Client: The site mixes greasy side chains, including tryptophan, valine and methionine, with acids and lysines. How does a small helical binder cover the first kind while satisfying the second? The target is a bromodomain-containing protein from Cryptophyceae.

The target sequence is: MSGQKSEWVKKCIGILKVLKNHKHGWVFSEPVDPVKLNIPDYLEIIKKPMDLGTVRTHLDNGTITNPEEFKTNVVLTFDNAMRYNPSNHDVHIMAKTLKEVRTRLVAKLPPVTITIP

The starting binder, 75 residues long, is: MSEEDVESARAMIRVVKDAYRNGRPVDLEELRRVGRDDVFQRVAGEYPRLIPSSPAGRAIFLVRLVSFLQDLMEQ

Folding the sequences together gives this model.
């Protein structure tokens, strides 16, 4: 376990803190519960649910293994919200805002090395 | 806004976020009890404009209410 692995994970945790502490971040910090939120069609439209809390859990338990996987799962969180919610609805607009904030934050992560098949 | 008013808005935000996460409507009497009267009256004045037009919009209503309280804290 190299310090470089620990370094990128620390950066990802910091990015998550900024996103979760953003004015709208609380909306995306836990899994969508379609029953509690009364949106029973959610899992018909959203095939791979994701949220910032789950991303943190996956960083901690090793399910996310590199910066590109981290970036993919953060983007998925906001893209799901933009897909499910119409473009004029609050949650869509909030997700778009956080996706833009995410873009600047992830630029500081190290490049992904493509694994040779 | 005073420090006490900011703390009142924070307490009200926690109540609204809890209602959202648990799929419950917000309890206005609880908001009145945890908030200061002047902060609560500002919420009550905005409340009709923040009420969604349908039952399916309840989650959106609670998100809007949190945003309103956050905006008050920034004043």
């Amino acid at each position: 376990m190299s310090g470089q692995k620990s370094e990128w994970v620390k950066k990802c945790i910091g990015i998550l803190k900024v996103l979760k502490n953003h004015k709208h971040g609380w909306v995306f910090s836990e899994p969508v519960d379609p029953v509690k939120l009364n949106i029973p069609d959610y899992l018909e439209i959203i095939k791979k649910p994701m949220d910032l809390g789950t991303v943190r859990t996956h960083l901690d338990n090793g399910t996310i293994t590199n910066p590109e996987e981290f970036k993919t799962n953060v983007v998925l969180t906001f893209d799901n919200a933009m897909r499910y919610n119409p473009s004029n609805h609050d949650v869509h607009i909030m997700a778009k805002t956080l996706k833009e904030v995410r873009t600047r934050l992830v630029a500081k992560l190290p490049p992904v090395t493509i694994t040779i098949p | 806004m005073s420090e006490e008013d900011v703390e009142s808005a924070r307490a009200m935000i926690r109540v609204v976020k809890d209602a959202y996460r648990n799929g419950r409507p917000v309890d206005l009497e609880e908001l009145r009890r945890v908030g200061r009267d002047d902060v609560f009256q500002r919420v009550a004045g905005e409340y009709p404009r923040l009420i969604p037009s349908s039952p399916a919009g309840r989650a959106i209503f609670l998100v809007r209410l949190v945003s309103f309280l956050q905006d008050l804290m920034e004043q």

Consultant: Nonpolar surfaces favor close-fitting cover, while charged groups need water or a polar partner. All structures and outcomes here are computed predictions, not laboratory measurements.

The binder starts out using helices 1 and 4. Its Lys17, Tyr20, Val63 and Val66 surround the target's Trp26. Its Arg21, Arg64 and Asp71 form salt bridges with the target's Glu30, Asp90 and Lys23, respectively, and its Gln70 hydrogen-bonds to that lysine's backbone. Each mutant is built on and compared with the reference, the best design so far.

Client: What happens with Arg21 to Lys and Arg64 to Tyr?

Consultant: The mutant ranks lower, so the starting design remains the reference. These arginines, on helices 1 and 4, pair with the target's Glu30 and Asp90. Lysine keeps a charge and tyrosine does not, but the mutant cannot be placed reliably, and neither substitution can be singled out.

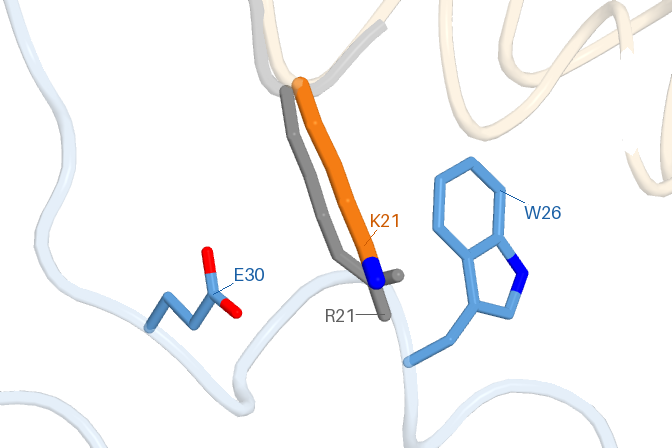
Arg21 to Lys near the target's Trp26 and Glu30, with the old side chain gray, the new one orange and target residues blue. Here and below, any dashes link polar atoms that lie close in one sampled model; the text goes by what most predictions agree on, which may be fewer bonds.

Client: How about Gly45 to Glu with Ile60 to Gln?

Consultant: This ranks higher and becomes the reference. On helix 4, Ile60 only grazes the target's His89 and Asp90, whereas glutamine rests against both and hydrogen-bonds to the Asp90 backbone. The binder's Asn22 also gains a hydrogen bond to the target's Lys36, while its Tyr20 leaves the target's Leu37. An amide plausibly suits this polar edge, but Glu45, though it makes no lasting target contact, could help by stabilizing helix 3.

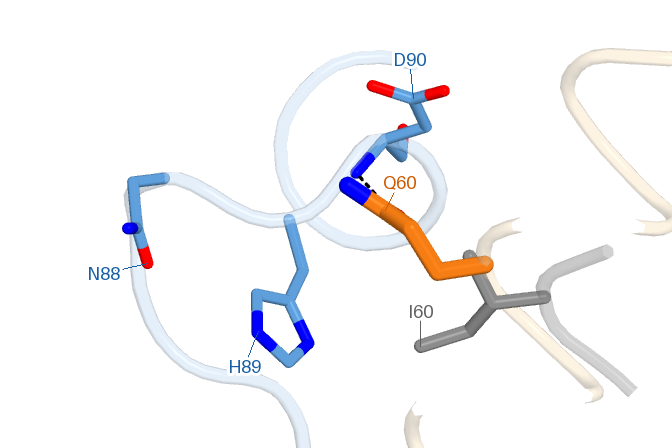
Ile60 to Gln beside the target's Asn88, His89 and Asp90.

Client: And Asn22 to His, Gln60 to Asn and Gln70 to Lys?

Consultant: Together they rank far lower. All three original amides hydrogen-bond to the target, at Lys36 and the backbones of Asp90 and Lys23. Changing their reach or charge may disrupt those bonds, but with no dependable placement for the mutant, the cause stays open.

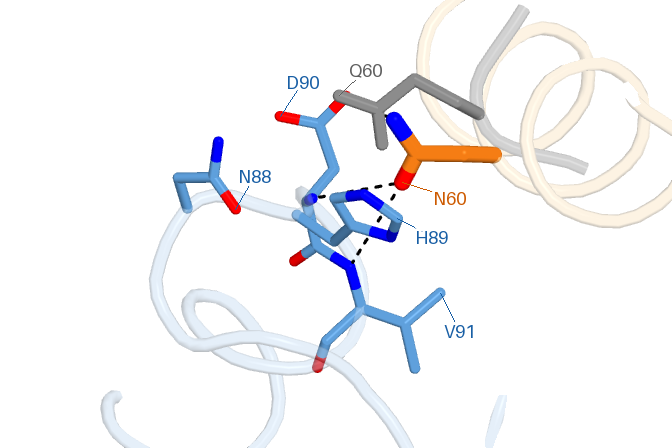
Gln60 to Asn near the target's His89, Asp90 and Val91.

Client: What does Arg21 to Trp do?

Consultant: It ranks higher, and Trp21 is carried forward. Arginine touches the target's Glu30 and forms a salt bridge with it. Tryptophan gives up the bridge but still lies against Glu30, and adds contact with the target's Trp26 and Val27. Covering that nonpolar patch with a broad ring seems worth more than an ion pair competing with water.

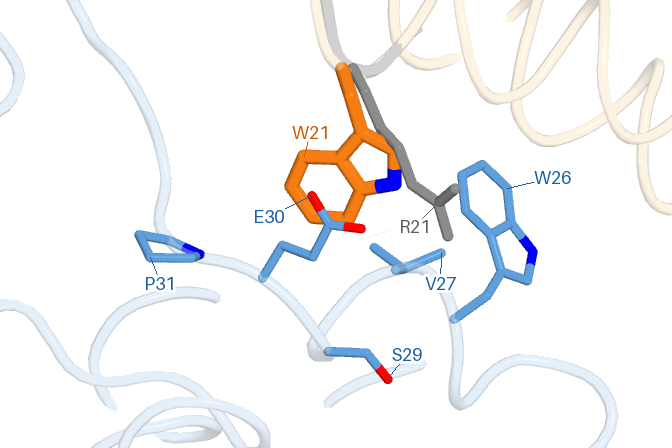
Arg21 to Trp beside the target's Trp26, Val27 and Glu30.

Client: What about Val6 to Arg with Val34 to Ala?

Consultant: The rank is about the same, and the reference stays. Neither position, on helices 1 and 2, holds a target contact before or after. Elsewhere, the binder's Tyr20 regains the target's Leu37, while the Asn22 and Gln60 hydrogen bonds disappear, as does a contact between the binder's Pro55 and the target's Ile39. Such peripheral contacts can apparently shift at little cost.

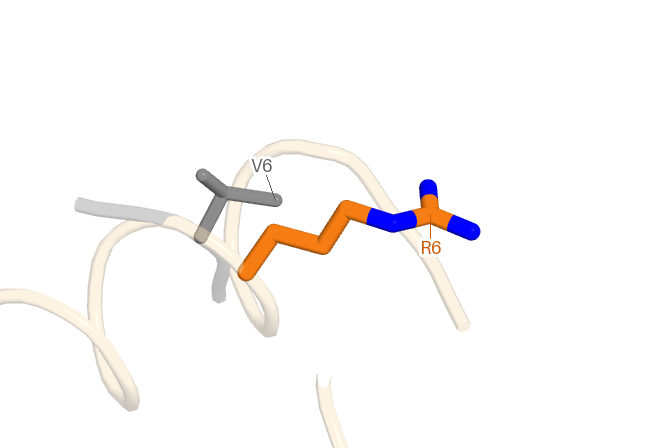
Val6 to Arg, with no target residue close enough to draw.

Client: How does Arg64 to Ser fare?

Consultant: It ranks far lower. Arginine lies against the target's Asp90 and pairs with its charge, while serine offers only a hydrogen bond. The binder's Val63 gains contact with the target's Val27 and Val91, but the Asn22 bond and Pro55 contact are lost. Leaving Asp90 without a positive partner is a likely cost.

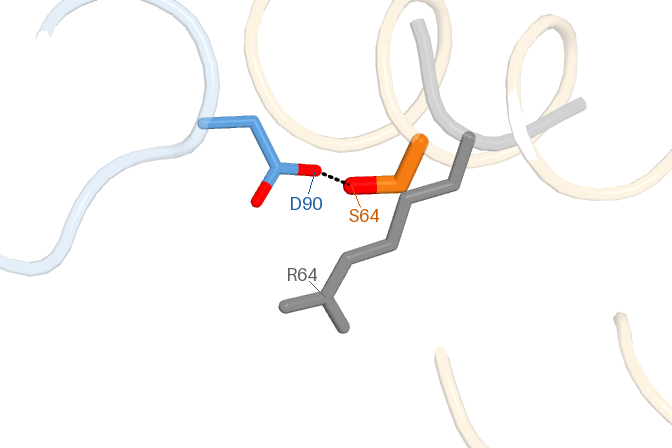
Arg64 to Ser opposite the target's Asp90.

Client: And Arg64 to Pro?

Consultant: Again the rank is far lower. Proline touches the target's Asp90 without a salt bridge, and the binder's Gln60 loses its hold on that residue too. Pro55 also leaves the target's Ile39. Besides lacking charge, proline has no backbone NH and may distort helix 4.

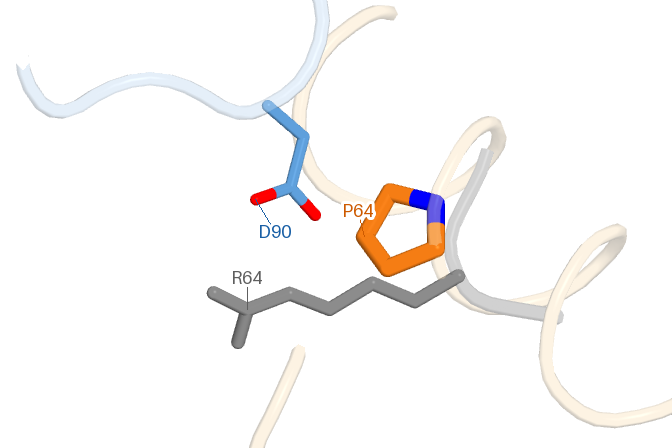
Arg64 to Pro opposite the target's Asp90.

Client: What comes of Gly35 to Ala?

Consultant: The rank is essentially unchanged, so it is not kept. This loop position stays clear of the target either way. The binder's Gln60 trades the target's Asp90 for a hydrogen bond to His89, its Glu74 gains a salt bridge to the target's Lys23, and its Pro55 contact goes, with no evident net benefit.

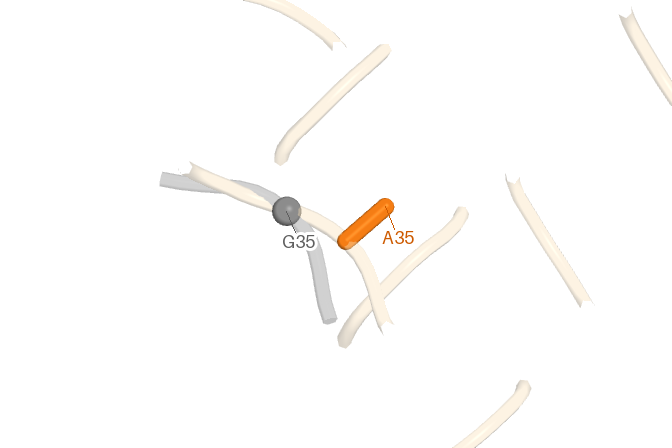
Gly35 to Ala, with no target residue near enough to show.

Client: Suppose we combine Arg64 to Ser, Ser67 to Arg and Met73 to Leu?

Consultant: The combination ranks higher and is the new reference. Ser67 only skims the target's Lys23, His24 and Met94. Arg67 lies along the target's Met94 and Asp90 and forms a salt bridge with the latter, to which Ser64 also hydrogen-bonds. Position 73 has no lasting target contact with either side chain.

The binder's Tyr20 gains the target's Val27 and Leu37, and its Arg58 bonds to the target's Lys36 backbone, while the Asn22 and Gln60 hydrogen bonds and the Pro55 contact drop out. Since Ser64 alone ranks far lower, Arg67 probably compensates by supplying the charge from one helical turn along, though a contribution from Leu73 cannot be excluded.

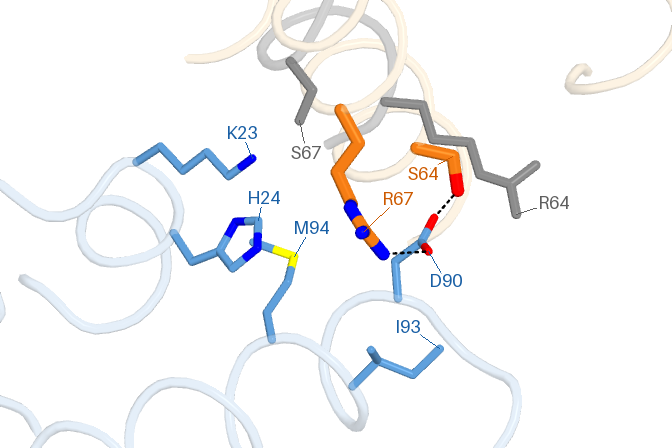
Ser67 to Arg and Arg64 to Ser near the target's Asp90 and Met94.

Client: What about Gln60 to Val, Ser64 to Arg and Arg67 to Asp?

Consultant: That mutant ranks far lower. Arg64 bridges to the target's Asp90, but Asp67 turns to the target's Lys23 and His24, hydrogen-bonding to the histidine and leaving Met94. Val60 touches the target's Asp90 in place of His89. The binder's Tyr20 and Ala59 lose the target's Leu37, and Arg58 loses its bond as Asn22 regains one. A bridge to Asp90 evidently does not suffice here.

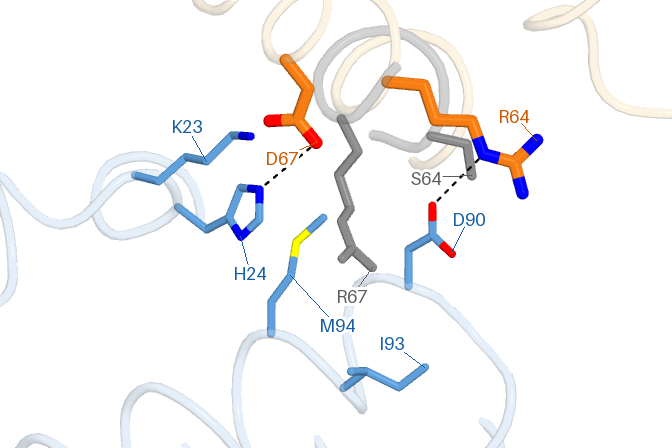
Arg67 to Asp and Ser64 to Arg near the target's Lys23, His24, Asp90 and Met94.

Client: And Asn22 to Gln, Gln60 to Arg and Val66 to Arg?

Consultant: They rank far lower, with no trustworthy binding arrangement. In the reference, Asn22 brushes the target's Lys36, Gln60 rests on its His89, and Val66 sits against its Trp26. A long, charged side chain may fit poorly beside that ring, but the other substitutions could also be responsible.

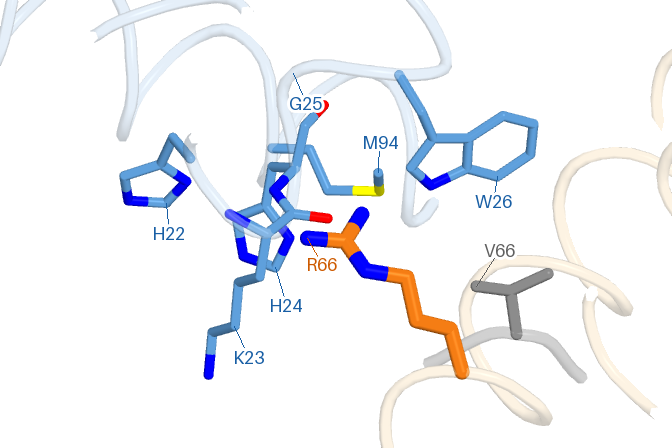
Val66 to Arg, overlaid on the reference pose, near the target's His24, Trp26 and Met94.

Client: How does Gln60 to Tyr compare?

Consultant: It ranks lower. Tyrosine keeps the contact with the target's His89 and adds a hydrogen bond to its Asn85, but the binder's Arg58 loses the target's Lys36 backbone. The larger ring may nudge helix 4 enough to outweigh the added bond.

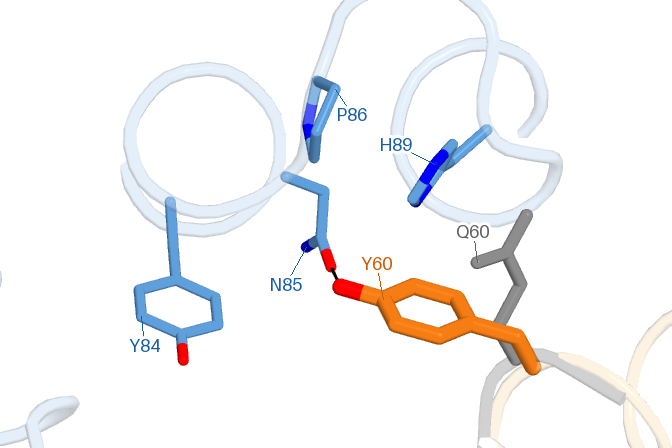
Gln60 to Tyr beside the target's Asn85 and His89.

Client: What about Tyr20 to Trp, Asn22 to Asp and Ser64 to Lys?

Consultant: The rank falls far lower. Trp20 meets the target's Trp26, Val27 and Leu37 just as tyrosine does, and Asp22 remains at the fringe of its Lys36. Lys64 replaces serine's hydrogen bond with close contact and a salt bridge to the target's Asp90. These contacts do not explain the drop.

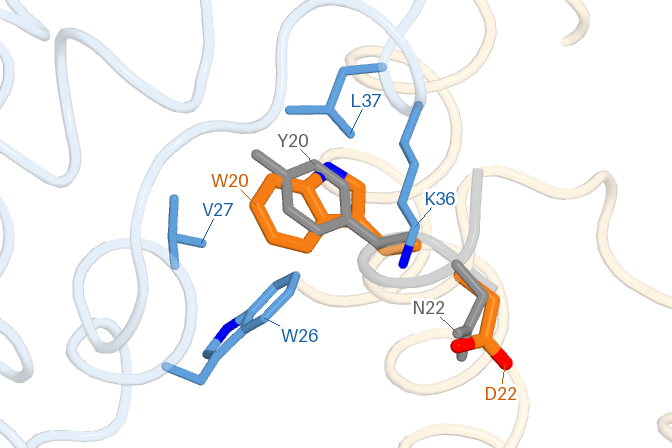
Tyr20 to Trp and Asn22 to Asp near the target's Trp26, Val27, Lys36 and Leu37.

Client: And Gln60 to Ala?

Consultant: It ranks about level, and Gln60 stays. Alanine hardly reaches the target's His89, so glutamine's contact there seems to contribute little in this reference. With the tyrosine result, that suggests position 60 tolerates trimming better than added bulk.

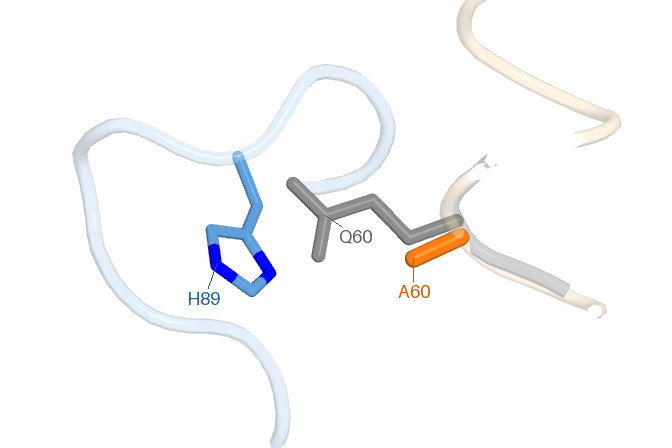
Gln60 to Ala beside the target's His89.

Client: What happens with Val63 to Arg?

Consultant: This one ranks far lower and has no convincing placement. Val63, on helix 4, nestles among the target's Trp26, Val91 and Met94. Arginine would probably crowd that nonpolar spot and bring in a charge that is costly to bury.

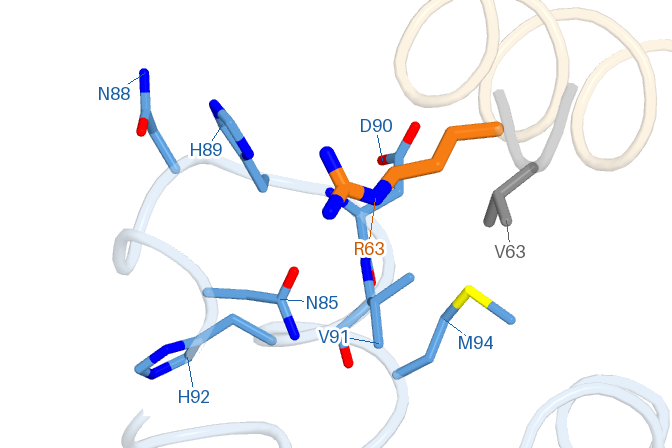
Val63 to Arg, overlaid on the reference pose, near the target's Asp90, Val91 and Met94.

Client: And Gln70 to Ile with Glu74 to Leu?

Consultant: The pair ranks far lower, and its position on the target is uncertain. Gln70 hydrogen-bonds to the backbone of the target's Lys23, and Glu74 pairs with that lysine's charge. Hydrocarbon side chains can do neither, which probably matters, although the two losses cannot be weighed separately.

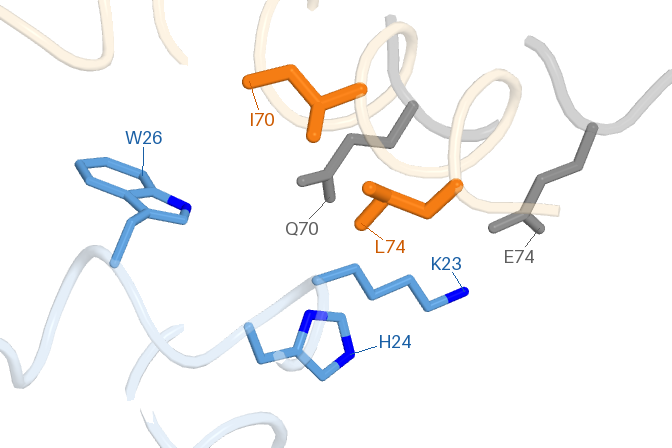
Gln70 to Ile and Glu74 to Leu, overlaid on the reference pose, near the target's Lys23 and His24.

Client: What does Asn22 to Val do?

Consultant: It ranks far lower. Asparagine makes only glancing contact with the target's Lys36, while valine settles against its Leu37. That apparently favorable contact does not explain the result. Asparagine may support the local backbone shape in a way that branched valine cannot.

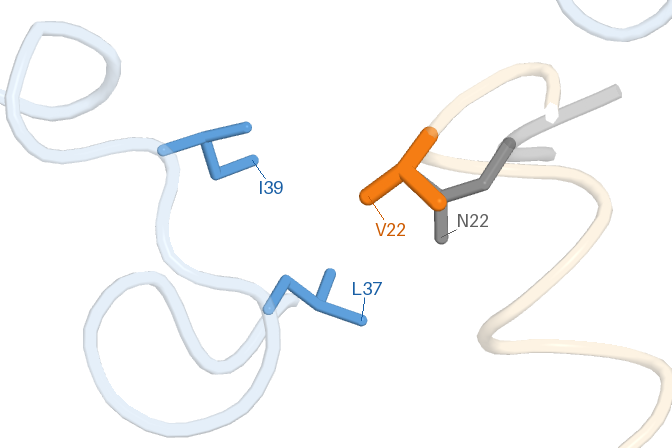
Asn22 to Val, with the old binder overlaid on the new pose, near the target's Leu37 and Ile39.

Client: How about Arg58 to Glu, Gln70 to His and Glu74 to Ala?

Consultant: Far lower is where this mutant ranks. Glu58 loses the bond to the target's Lys36 backbone. His70 touches the target's Lys23 without glutamine's hydrogen bond, and Ala74 gives up the salt bridge. Helix 4 thus loses polar links at both ends of its contact face, a plausible combined cause.

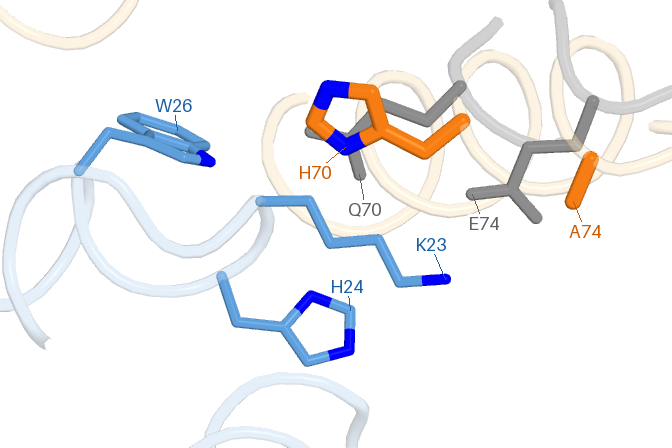
Gln70 to His and Glu74 to Ala near the target's Lys23, His24 and Trp26.

Client: And Arg58 to Gln with Ser64 to Asn?

Consultant: The result ranks lower. Gln58 does not maintain the bond to the target's Lys36 backbone, and Asn64 only grazes the target's Asp90, where serine makes a hydrogen bond. Closer contact between the binder's Glu74 and the target's Lys23 apparently does not make up for this. Either substitution could account for the drop.

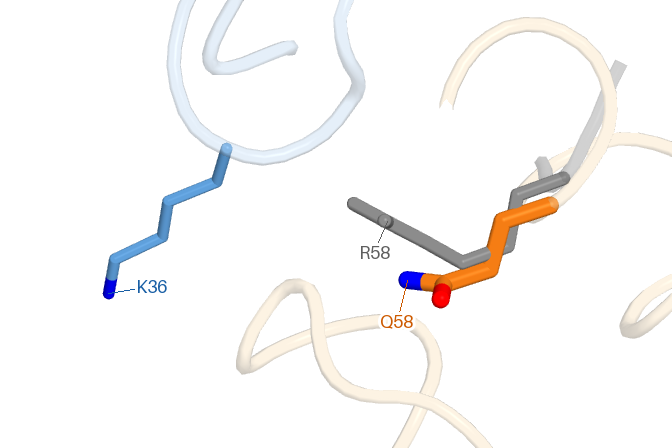
Arg58 to Gln beside the target's Lys36.

Client: Which design is best overall?

Consultant: The one carrying Arg21 to Trp, Gly45 to Glu, Ile60 to Gln, Arg64 to Ser, Ser67 to Arg and Met73 to Leu. It ranks far higher than the start and has a confidently predicted interface, though real binding is unknown.

Its sequence is: MSEEDVESARAMIRVVKDAYWNGRPVDLEELRRVGRDDVFQRVAEEYPRLIPSSPAGRAQFLVSLVRFLQDLLEQ

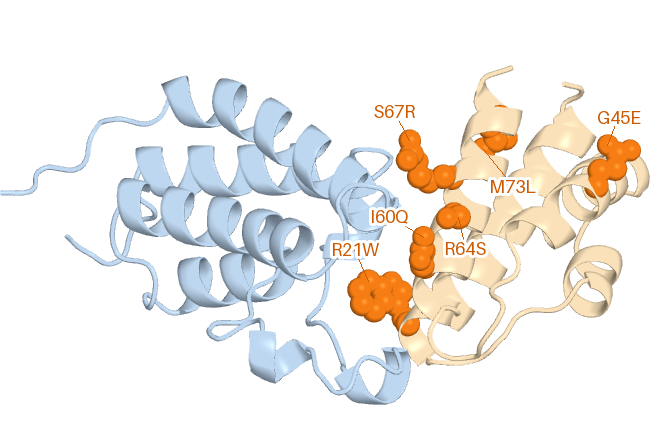
The final complex, with the target pale blue, the binder pale orange and side chains that differ from the start as orange spheres.

Client: So what does this target want from a binder?

Consultant: The predictions favor nonpolar cover around the target's Trp26. The binder supplies aromatic rings at 20 and 21, compact valines at 63 and 66, and the side chain of Lys17, with Tyr20 and Ala59 covering the target's Leu37. Tryptophan at 21 is the clearest single gain.

Around that center, they favor a positive partner for the target's Asp90, best seen as Arg67 lying across the target's Met94 with a small Ser64 alongside. They also favor the binder's Gln70 and Glu74 facing the target's Lys23, and its Arg58 reaching the target's Lys36 backbone, although that evidence comes from combined substitutions. Position 60 accepts glutamine or alanine.

The changes to avoid in the binder are arginine at 63, proline at 64, tyrosine at 60, valine at 22, stripping the polar groups from 70 and 74 together, and removing the charge opposite the target's Asp90 without replacing it. An extra contact alone is no guarantee of a higher rank.